Scientist: The target is CopC, a copper resistance protein from Saccharobesus litoralis, and the binder is a nanobody.

Target sequence: MKKLLTLLFTLTITFSALGHAKLEAITPSNNAMLMHSPKELALSFNHAVKAVKVVLKKKKGQVVNFSFKPSKHAQKQFKWALPKLSPAMYEVEWTILGSDGHKIKGSSEFMVH

Starting nanobody: EVQLVESGGGLVQTGDSLRLSCAASGSTSGIRIMAWFRQAPGKQRELVARVKSDGDTYYADFAKVRFTISRDTAKQTVYLQMSSLRPEDTAVYYCAVGVRRTTYWGQGTQVTVSS

Structure prediction before any mutation:
Amino acid sequence: MKKLLTLLFTLTITFSALGHAKLEAITPSNNAMLMHSPKELALSFNHAVKAVKVVLKKKKGQVVNFSFKPSKHAQKQFKWALPKLSPAMYEVEWTILGSDGHKIKGSSEFMVH
Amino acid sequence: EVQLVESGGGLVQTGDSLRLSCAASGSTSGIRIMAWFRQAPGKQRELVARVKSDGDTYYADFAKVRFTISRDTAKQTVYLQMSSLRPEDTAVYYCAVGVRRTTYWGQGTQVTVSS
């Protein structure tokens, strides 16, 4: 039960000269031109973050429901299954909360044909 | 397995025209979409225009009037005719093609528009 926790007894605040959290990878990639509906949306960050809001929408309108829920815990990688997407241009918008308490927003686009 | 070679970029003056070319080679029979993107310094890469194998075209709002995308299927070449160029059109222009679930990218050609 607590045996693994004792191995992590070092509580040192390491001073990180690293900047704010940044997106390392997104699937589908930015500007991807897909001939088939992608099966998943995935985000990967350089630091653990909480996903506060992630929205997928057609460029000119409708939000696509993929059962997003804000994360309870910080993590570096997020994946969501997607419903079948019709041919259109899509935009992903995200808001994350970094460990420093700041919210960071980003967006990415892809096309389904 | 698709290689893309852009050409036609250069330094021009405001109001000039340029024609960009992009030749695709390798496993080209599966190409369904050919497109031009651009990336200005410090900005995200953005779509300029794309053409599908059925001839359907799409243009970004900034490109609708001044730019024309076309495709020569026999040569597997996509063109971007740019007219009435402005300094804000200064960017690296990238060719891209869509094959199944993969997007292939060229290395880009620089277009610089002086005032």
């Amino acid at each position: 039960m607590k045996k693994l926790l004792t191995l992590l007894f070092t509580l040192t605040i390491t001073f990180s000269a690293l900047g704010h959290a940044k997106l390392e990878a997104i699937t589908p990639s930015n500007n991807a031109m897909l001939m088939h509906s992608p099966k998943e949306l995935a985000l990967s960050f350089n630091h653990a973050v909480k996903a506060v809001k992630v929205v997928l929408k057609k460029k000119k309108g409708q939000v696509v429901n993929f059962s997003f829920k804000p994360s309870k815990h910080a993590q570096k990688q997020f994946k969501w299954a997607l419903p079948k997407l019709s041919p259109a241009m899509y935009e992903v918008e995200w808001t994350i909360l970094g460990s420093d308490g700041h919210k960071i927003k980003g967006s990415s686009e892809f096309m389904v044909h | 397995e698709v290689q893309l070679v852009e050409s036609g970029g250069g330094l021009v003056q405001t109001g000039d025209s340029l024609r960009l070319s992009c030749a695709a080679s390798g496993s080209t029979s599966g190409i369904r979409i050919m497109a031009w993107f651009r990336q200005a310094p410090g900005k995200q890469r953005e779509l300029v225009a794309r053409v599908k194998s059925d001839g359907d075209t799409y243009y970004a709002d900034f490109a609708k009037v001044r730019f024309t995308i076309s495709r020569d299927t026999a040569k597997q070449t996509v063109y971007l005719q740019m007219s009435s160029l402005r300094p804000e059109d200064t960017a690296v222009y990238y060719c891209a093609v869509g094959v199944r679930r993969t997007t292939y990218w060229g290395q880009g050609t620089q277009v610089t528009v002086s005032s």

What is the site like?

Colleague: It centres on the target's loop from N30 to P38, which includes M33, L34, M35 and H36, with M89 and M111 on strands and H113 at the chain's end. Numbering is sequential along each chain, without an antibody scheme. Every structure and binding outcome here is computed, not measured. Each variant is made from the best design so far, the reference, and compared with it.

Scientist: Does R101M, in the binder's CDR3, make predicted binding less effective?

Colleague: No, far more effective, and this becomes the reference. The arginine only grazes the target's L34, H36 and S37, whereas methionine packs against L34, H36 and P38. A flexible, uncharged chain probably suits those largely nonpolar surfaces better.

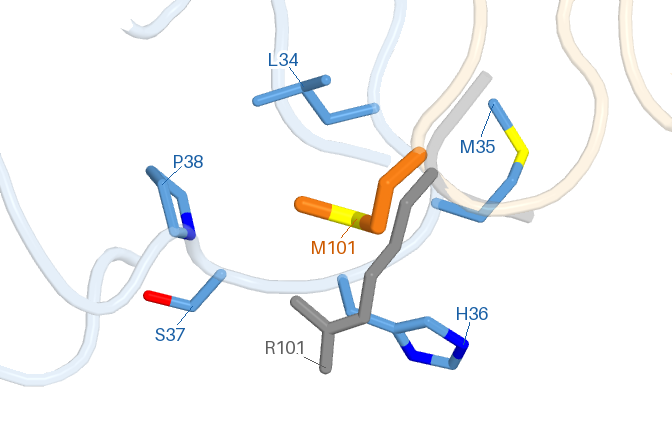
R101M beside target residues L34 to P38, with the old side chain gray, the new one orange and the target blue. In every panel, a dashed line is a polar contact in that particular model; only those that persist from model to model count as bonds in the text.

Scientist: Does G98V, also in CDR3, strengthen the modelled hold?

Colleague: No, it gets much weaker. Glycine hardly meets the target's M33. Valine packs on M33 and M35, but the pose shifts. Although new contacts form elsewhere, the binder's R100 loses its backbone hydrogen bond to target M35, and M101 leaves target L34. The added bulk seems to displace the loop.

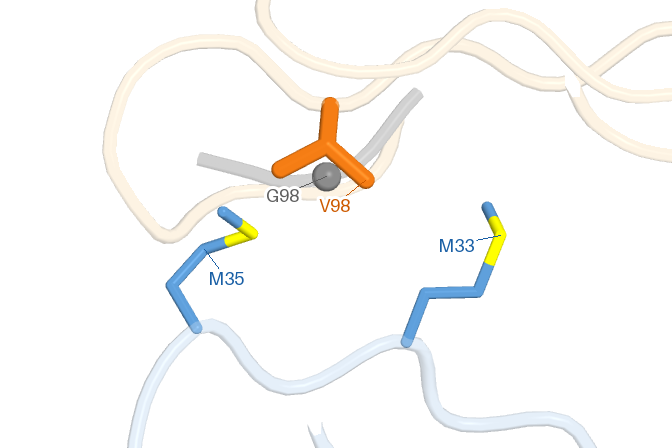
G98V with target M33 and M35.

Scientist: After T102S, is the binder predicted to attach better?

Colleague: No, less well. Both threonine and serine at this CDR3 position only brush the target's M33, so the contacts don't explain the loss.

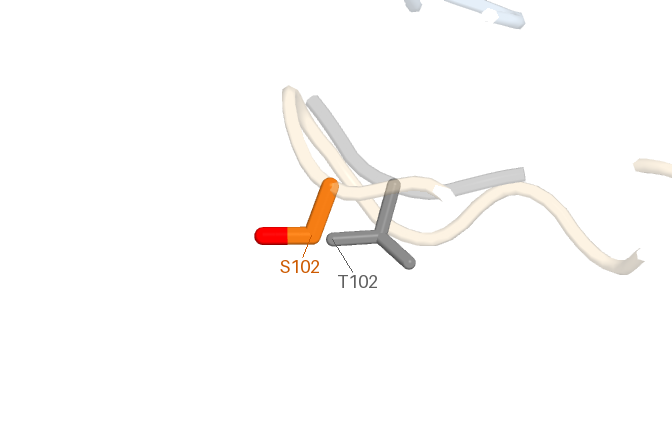
T102S, with no target residue close enough to draw.

Scientist: Is I33P, in CDR1, expected to make the binder less effective?

Colleague: Yes, less effective. Like isoleucine, proline packs on the target's M33, M35 and H113. However, the binder's F37 loses target M33, its R45 loses hydrogen bonds to N30 and N31, and its K64 approaches the like-charged target K60. Proline's constrained backbone may alter how the framework sits.

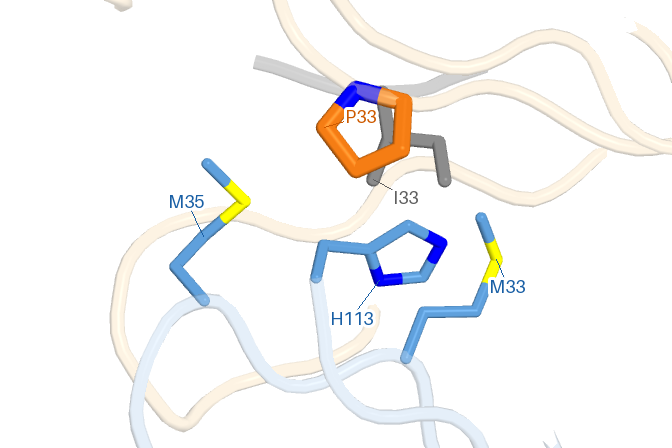
I33P with target M33, M35 and H113.

Scientist: Does A96M, at the base of CDR3, tighten the predicted grip?

Colleague: No, it loosens it greatly. Alanine lightly touches the target's M33, and with methionine no reliable pose emerges. There may be no room for a longer side chain.

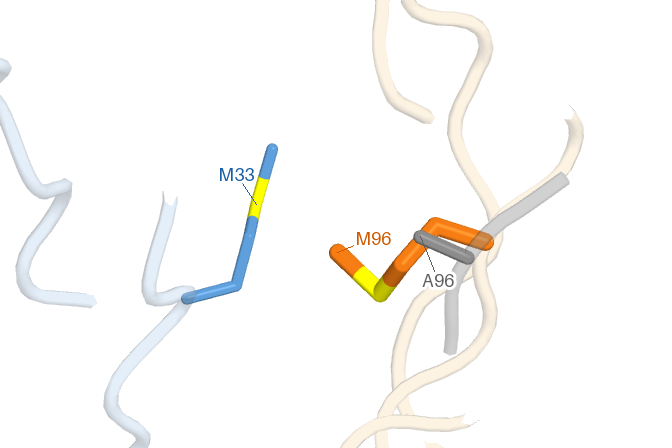
A96M with target M33.

Scientist: With M101F, does the modelled binder attach better?

Colleague: No, far less well. Methionine packs against the target's L34, H36 and P38, while phenylalanine keeps only H36. Being hydrophobic is apparently not enough, and a rigid ring may be unable to follow this surface.

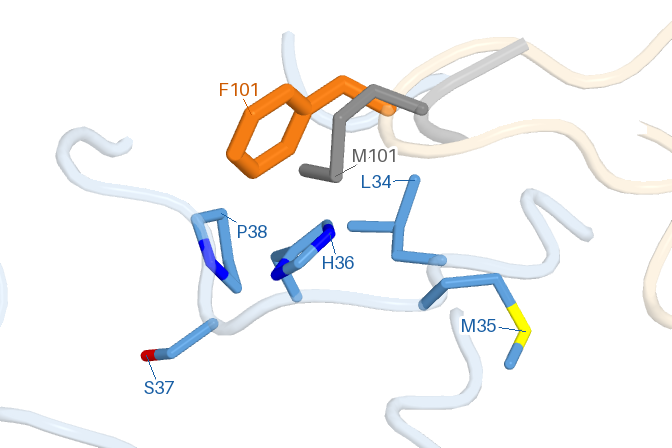
M101F with target residues L34 to P38.

Scientist: Does Y58K/T103R reduce predicted binding?

Colleague: Yes, sharply. In the reference, Y58 in CDR2 rests on the target's M89, and T103 in CDR3 hydrogen-bonds to the backbone of target M33. The variant has no dependable pose. Both substitutions put positive charge near methionines, but their effects can't be separated.

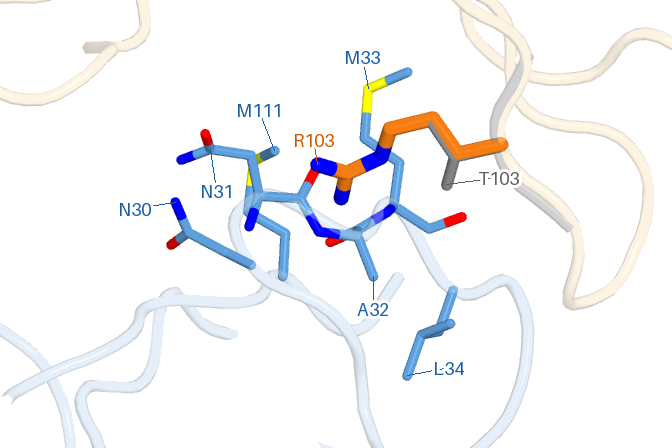
T103R, laid onto the reference pose, with target residues N30 to L34 and M111.

Scientist: Does I33K strengthen the computed hold?

Colleague: No, it becomes far weaker. Isoleucine lies against the target's M33, M35 and H113, and with lysine the binder can't be placed with confidence. Burying a charge in that mostly nonpolar patch is probably costly.

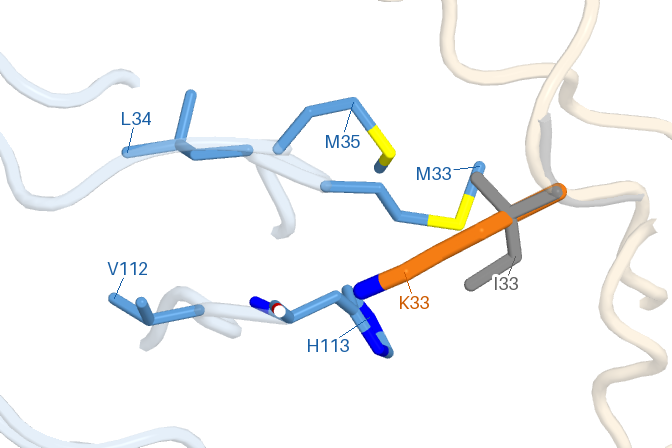
I33K, laid onto the reference pose, with target M33, L34, M35, V112 and H113.

Scientist: After A96L, is attachment expected to improve?

Colleague: No, it is much worse. Alanine's slight contact with target M33 again gives way to an uncertain pose. Leucine and methionine could both pack well on a methionine, so size looks like the obstacle.

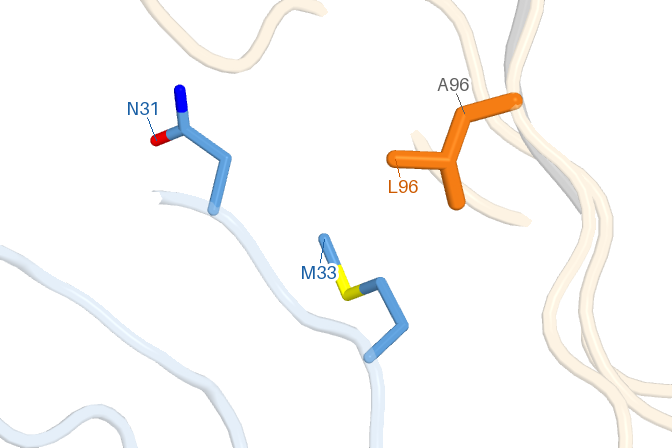
A96L with target N31 and M33.

Scientist: Does Y58H leave the binder less effective in the prediction?

Colleague: No, about equally effective, so the reference stays. Tyrosine packs on the target's M89, while histidine makes no consistent contact. That packing appears to be dispensable.

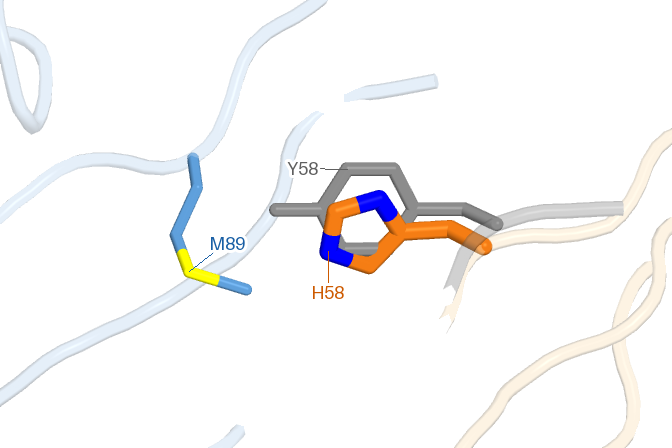
Y58H with target M89.

Scientist: Does R100K, in CDR3, strengthen predicted binding?

Colleague: No, it stays roughly where it was, and arginine is kept. Both residues make the same backbone-to-backbone hydrogen bond with the target's M35, which needs no particular side chain.

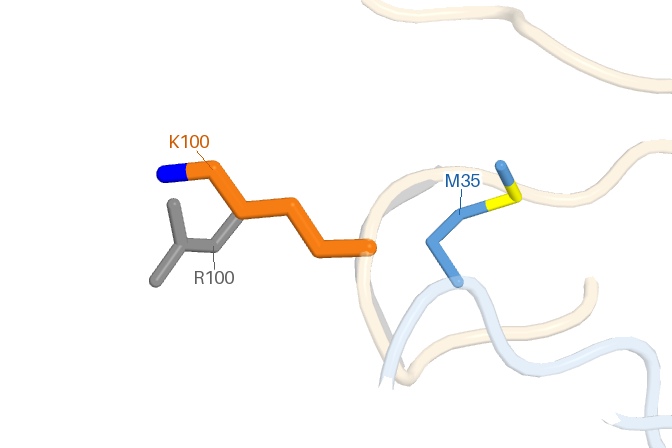
R100K with target M35.

Scientist: With A96Y/G98D, does the binder attach better in the model?

Colleague: No, far less well. Two small residues that skim the target's M33 become a large ring and an acid, and no convincing pose remains. Crowding would fit the earlier substitutions at both positions, though either change could be responsible.

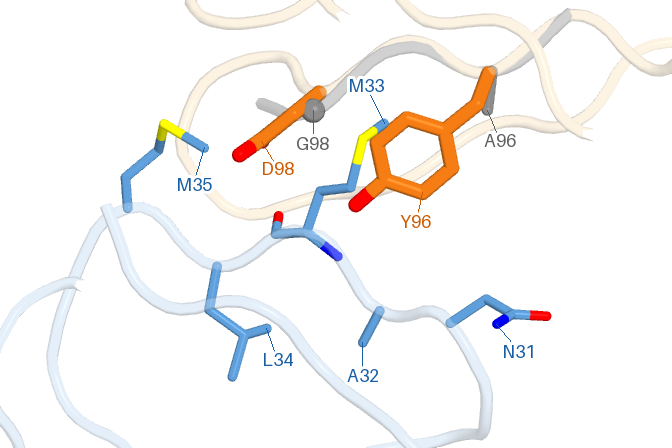
A96Y/G98D, laid onto the reference pose, with target residues N31 to M35.

Scientist: Is R32L/G98N predicted to make the binder less effective?

Colleague: Yes, much less. R32 in CDR1 packs on the target's M35 and G98 lies just beside M33, but the variant's placement is unreliable. Given G98V, I suspect the loss of glycine, although this pair can't establish that.

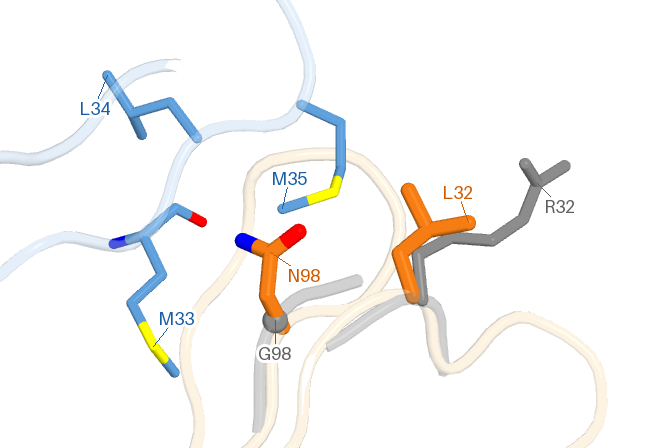
R32L/G98N, laid onto the reference pose, with target M33, L34 and M35.

Scientist: Does I33V/Y58I strengthen the modelled hold?

Colleague: Yes, it does, and both substitutions enter the reference. Valine keeps isoleucine's packing on the target's M33, M35 and H113. Position 58 loses steady contact with target M89, while the binder's K52 now packs on H113. A smaller residue at 33 might let CDR2 settle closer, but neither substitution can be credited alone.

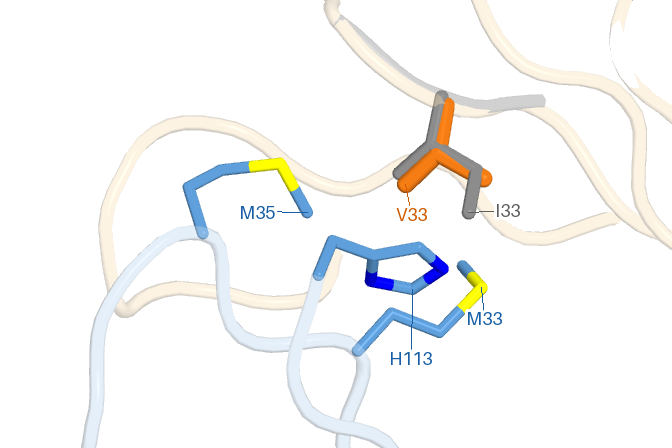
I33V with target M33, M35 and H113.

Scientist: After V99M, in CDR3, is predicted attachment better?

Colleague: No, far worse. Valine and methionine each make only glancing contact with the target's M35, but the binder's M101 loses its packing on P38. Valine may help shape the loop that presents M101.

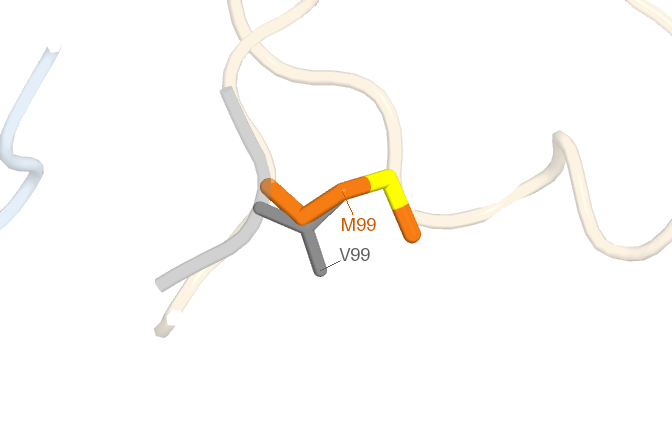
V99M, with no target residue close enough to draw.

Scientist: On this reference, does R100K make computed binding less effective?

Colleague: No, it is again about equal, and arginine stays. The backbone hydrogen bond to target M35 survives the exchange here too.

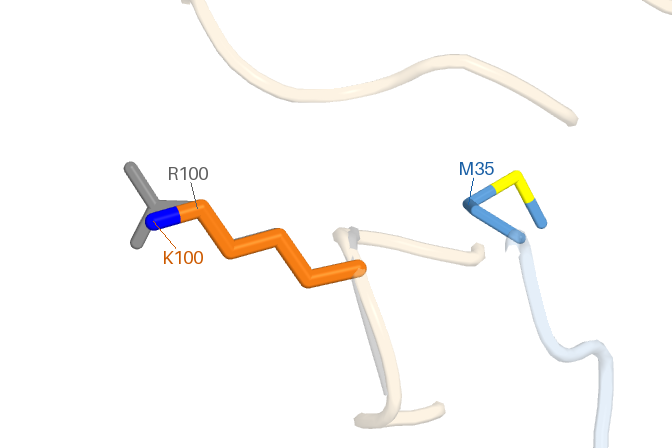
R100K with target M35.

Scientist: Is R32F expected to strengthen the hold?

Colleague: Yes, it is stronger, and this becomes the reference. Arginine packs only on the target's M35, whereas phenylalanine also reaches L34 and H113. The binder's V33 gives up M35 and H113, so the ring effectively takes over that patch. An aromatic face probably suits these methionine, leucine and histidine side chains better than a charged chain does.

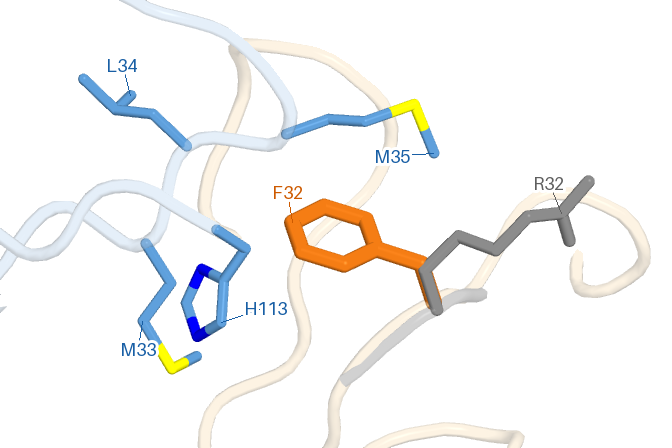
R32F with target M33, L34, M35 and H113.

Scientist: With R100Y, does the modelled binder attach better?

Colleague: No, about as before, so the reference stands. Tyrosine keeps the backbone hydrogen bond to target M35 and adds packing on H36, with no clear benefit. The main chain still seems to be what matters here.

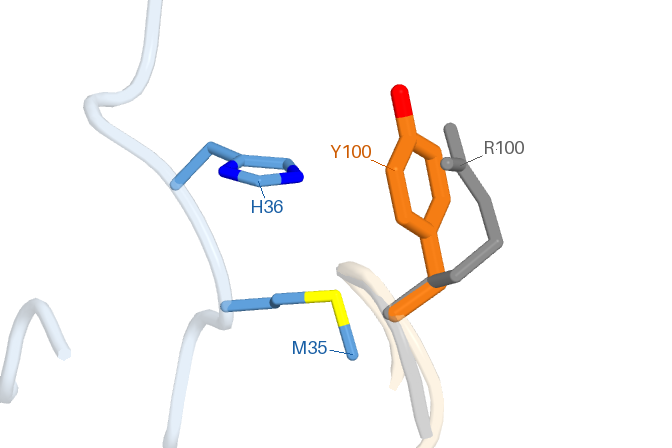
R100Y with target M35 and H36.

Scientist: Does T103L make the binder less effective, as predicted?

Colleague: Yes, far less. Threonine hydrogen-bonds to the backbone of target M33, and the leucine variant yields no trustworthy pose. Leucine is bulkier and lacks the hydroxyl, as is also true of the arginine in Y58K/T103R, so a small polar residue probably fits best.

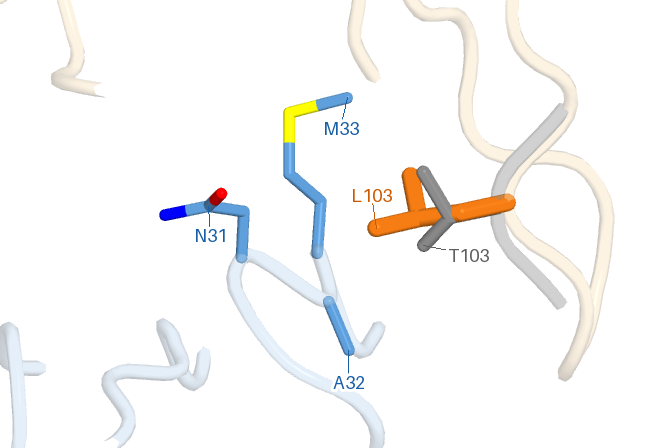
T103L, laid onto the reference pose, with target N31, A32 and M33.

Scientist: Which design is best overall?

Colleague: The one carrying R32F/I33V/Y58I/R101M. It has a confidently modelled interface and is predicted to bind far better than the starting nanobody.

Its sequence is: EVQLVESGGGLVQTGDSLRLSCAASGSTSGIFVMAWFRQAPGKQRELVARVKSDGDTIYADFAKVRFTISRDTAKQTVYLQMSSLRPEDTAVYYCAVGVRMTTYWGQGTQVTVSS

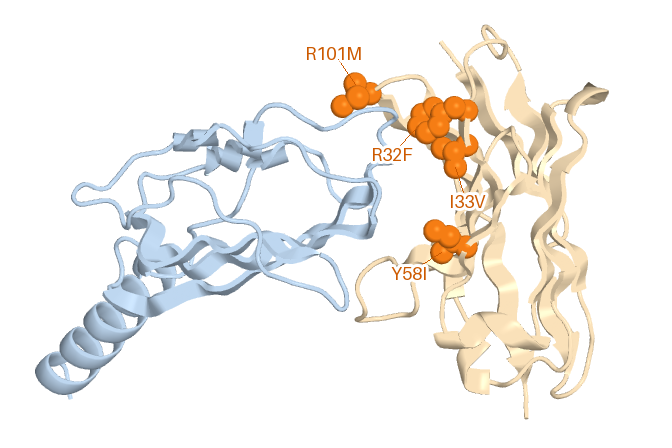
The whole final complex, with the target pale blue, the binder pale orange and side chains that differ from the start as orange spheres.

Scientist: So what does this target want from a binder?

Colleague: The predictions favor nonpolar side chains of the right shape along its loop. The binder's flexible M101 lies on target L34, H36 and P38, its aromatic F32 covers L34, M35 and H113, and its compact V33 joins A35 and F37 around target M33.

Hydrogen bonds to the loop's backbone appear to set the alignment. The binder's T103 bonds to target M33, and position 100 bonds to M35 through its main chain, with arginine, lysine or tyrosine all tolerated. Position 58 does not seem to need tyrosine.

Other contacts complete the modelled interface, though no substitution probes them directly. The binder's R45 hydrogen-bonds to target N30 and N31, W105 packs on N31, L47 rests on M89, R50 and K52 meet H113, and D61 forms a salt bridge with target K60.

The predictions favor keeping the binder's A96 and G98 small and leaving V99 and T102 alone, even though these hardly touch the target. They disfavor proline or lysine at 33, phenylalanine at 101, and a bulky replacement for the threonine at 103.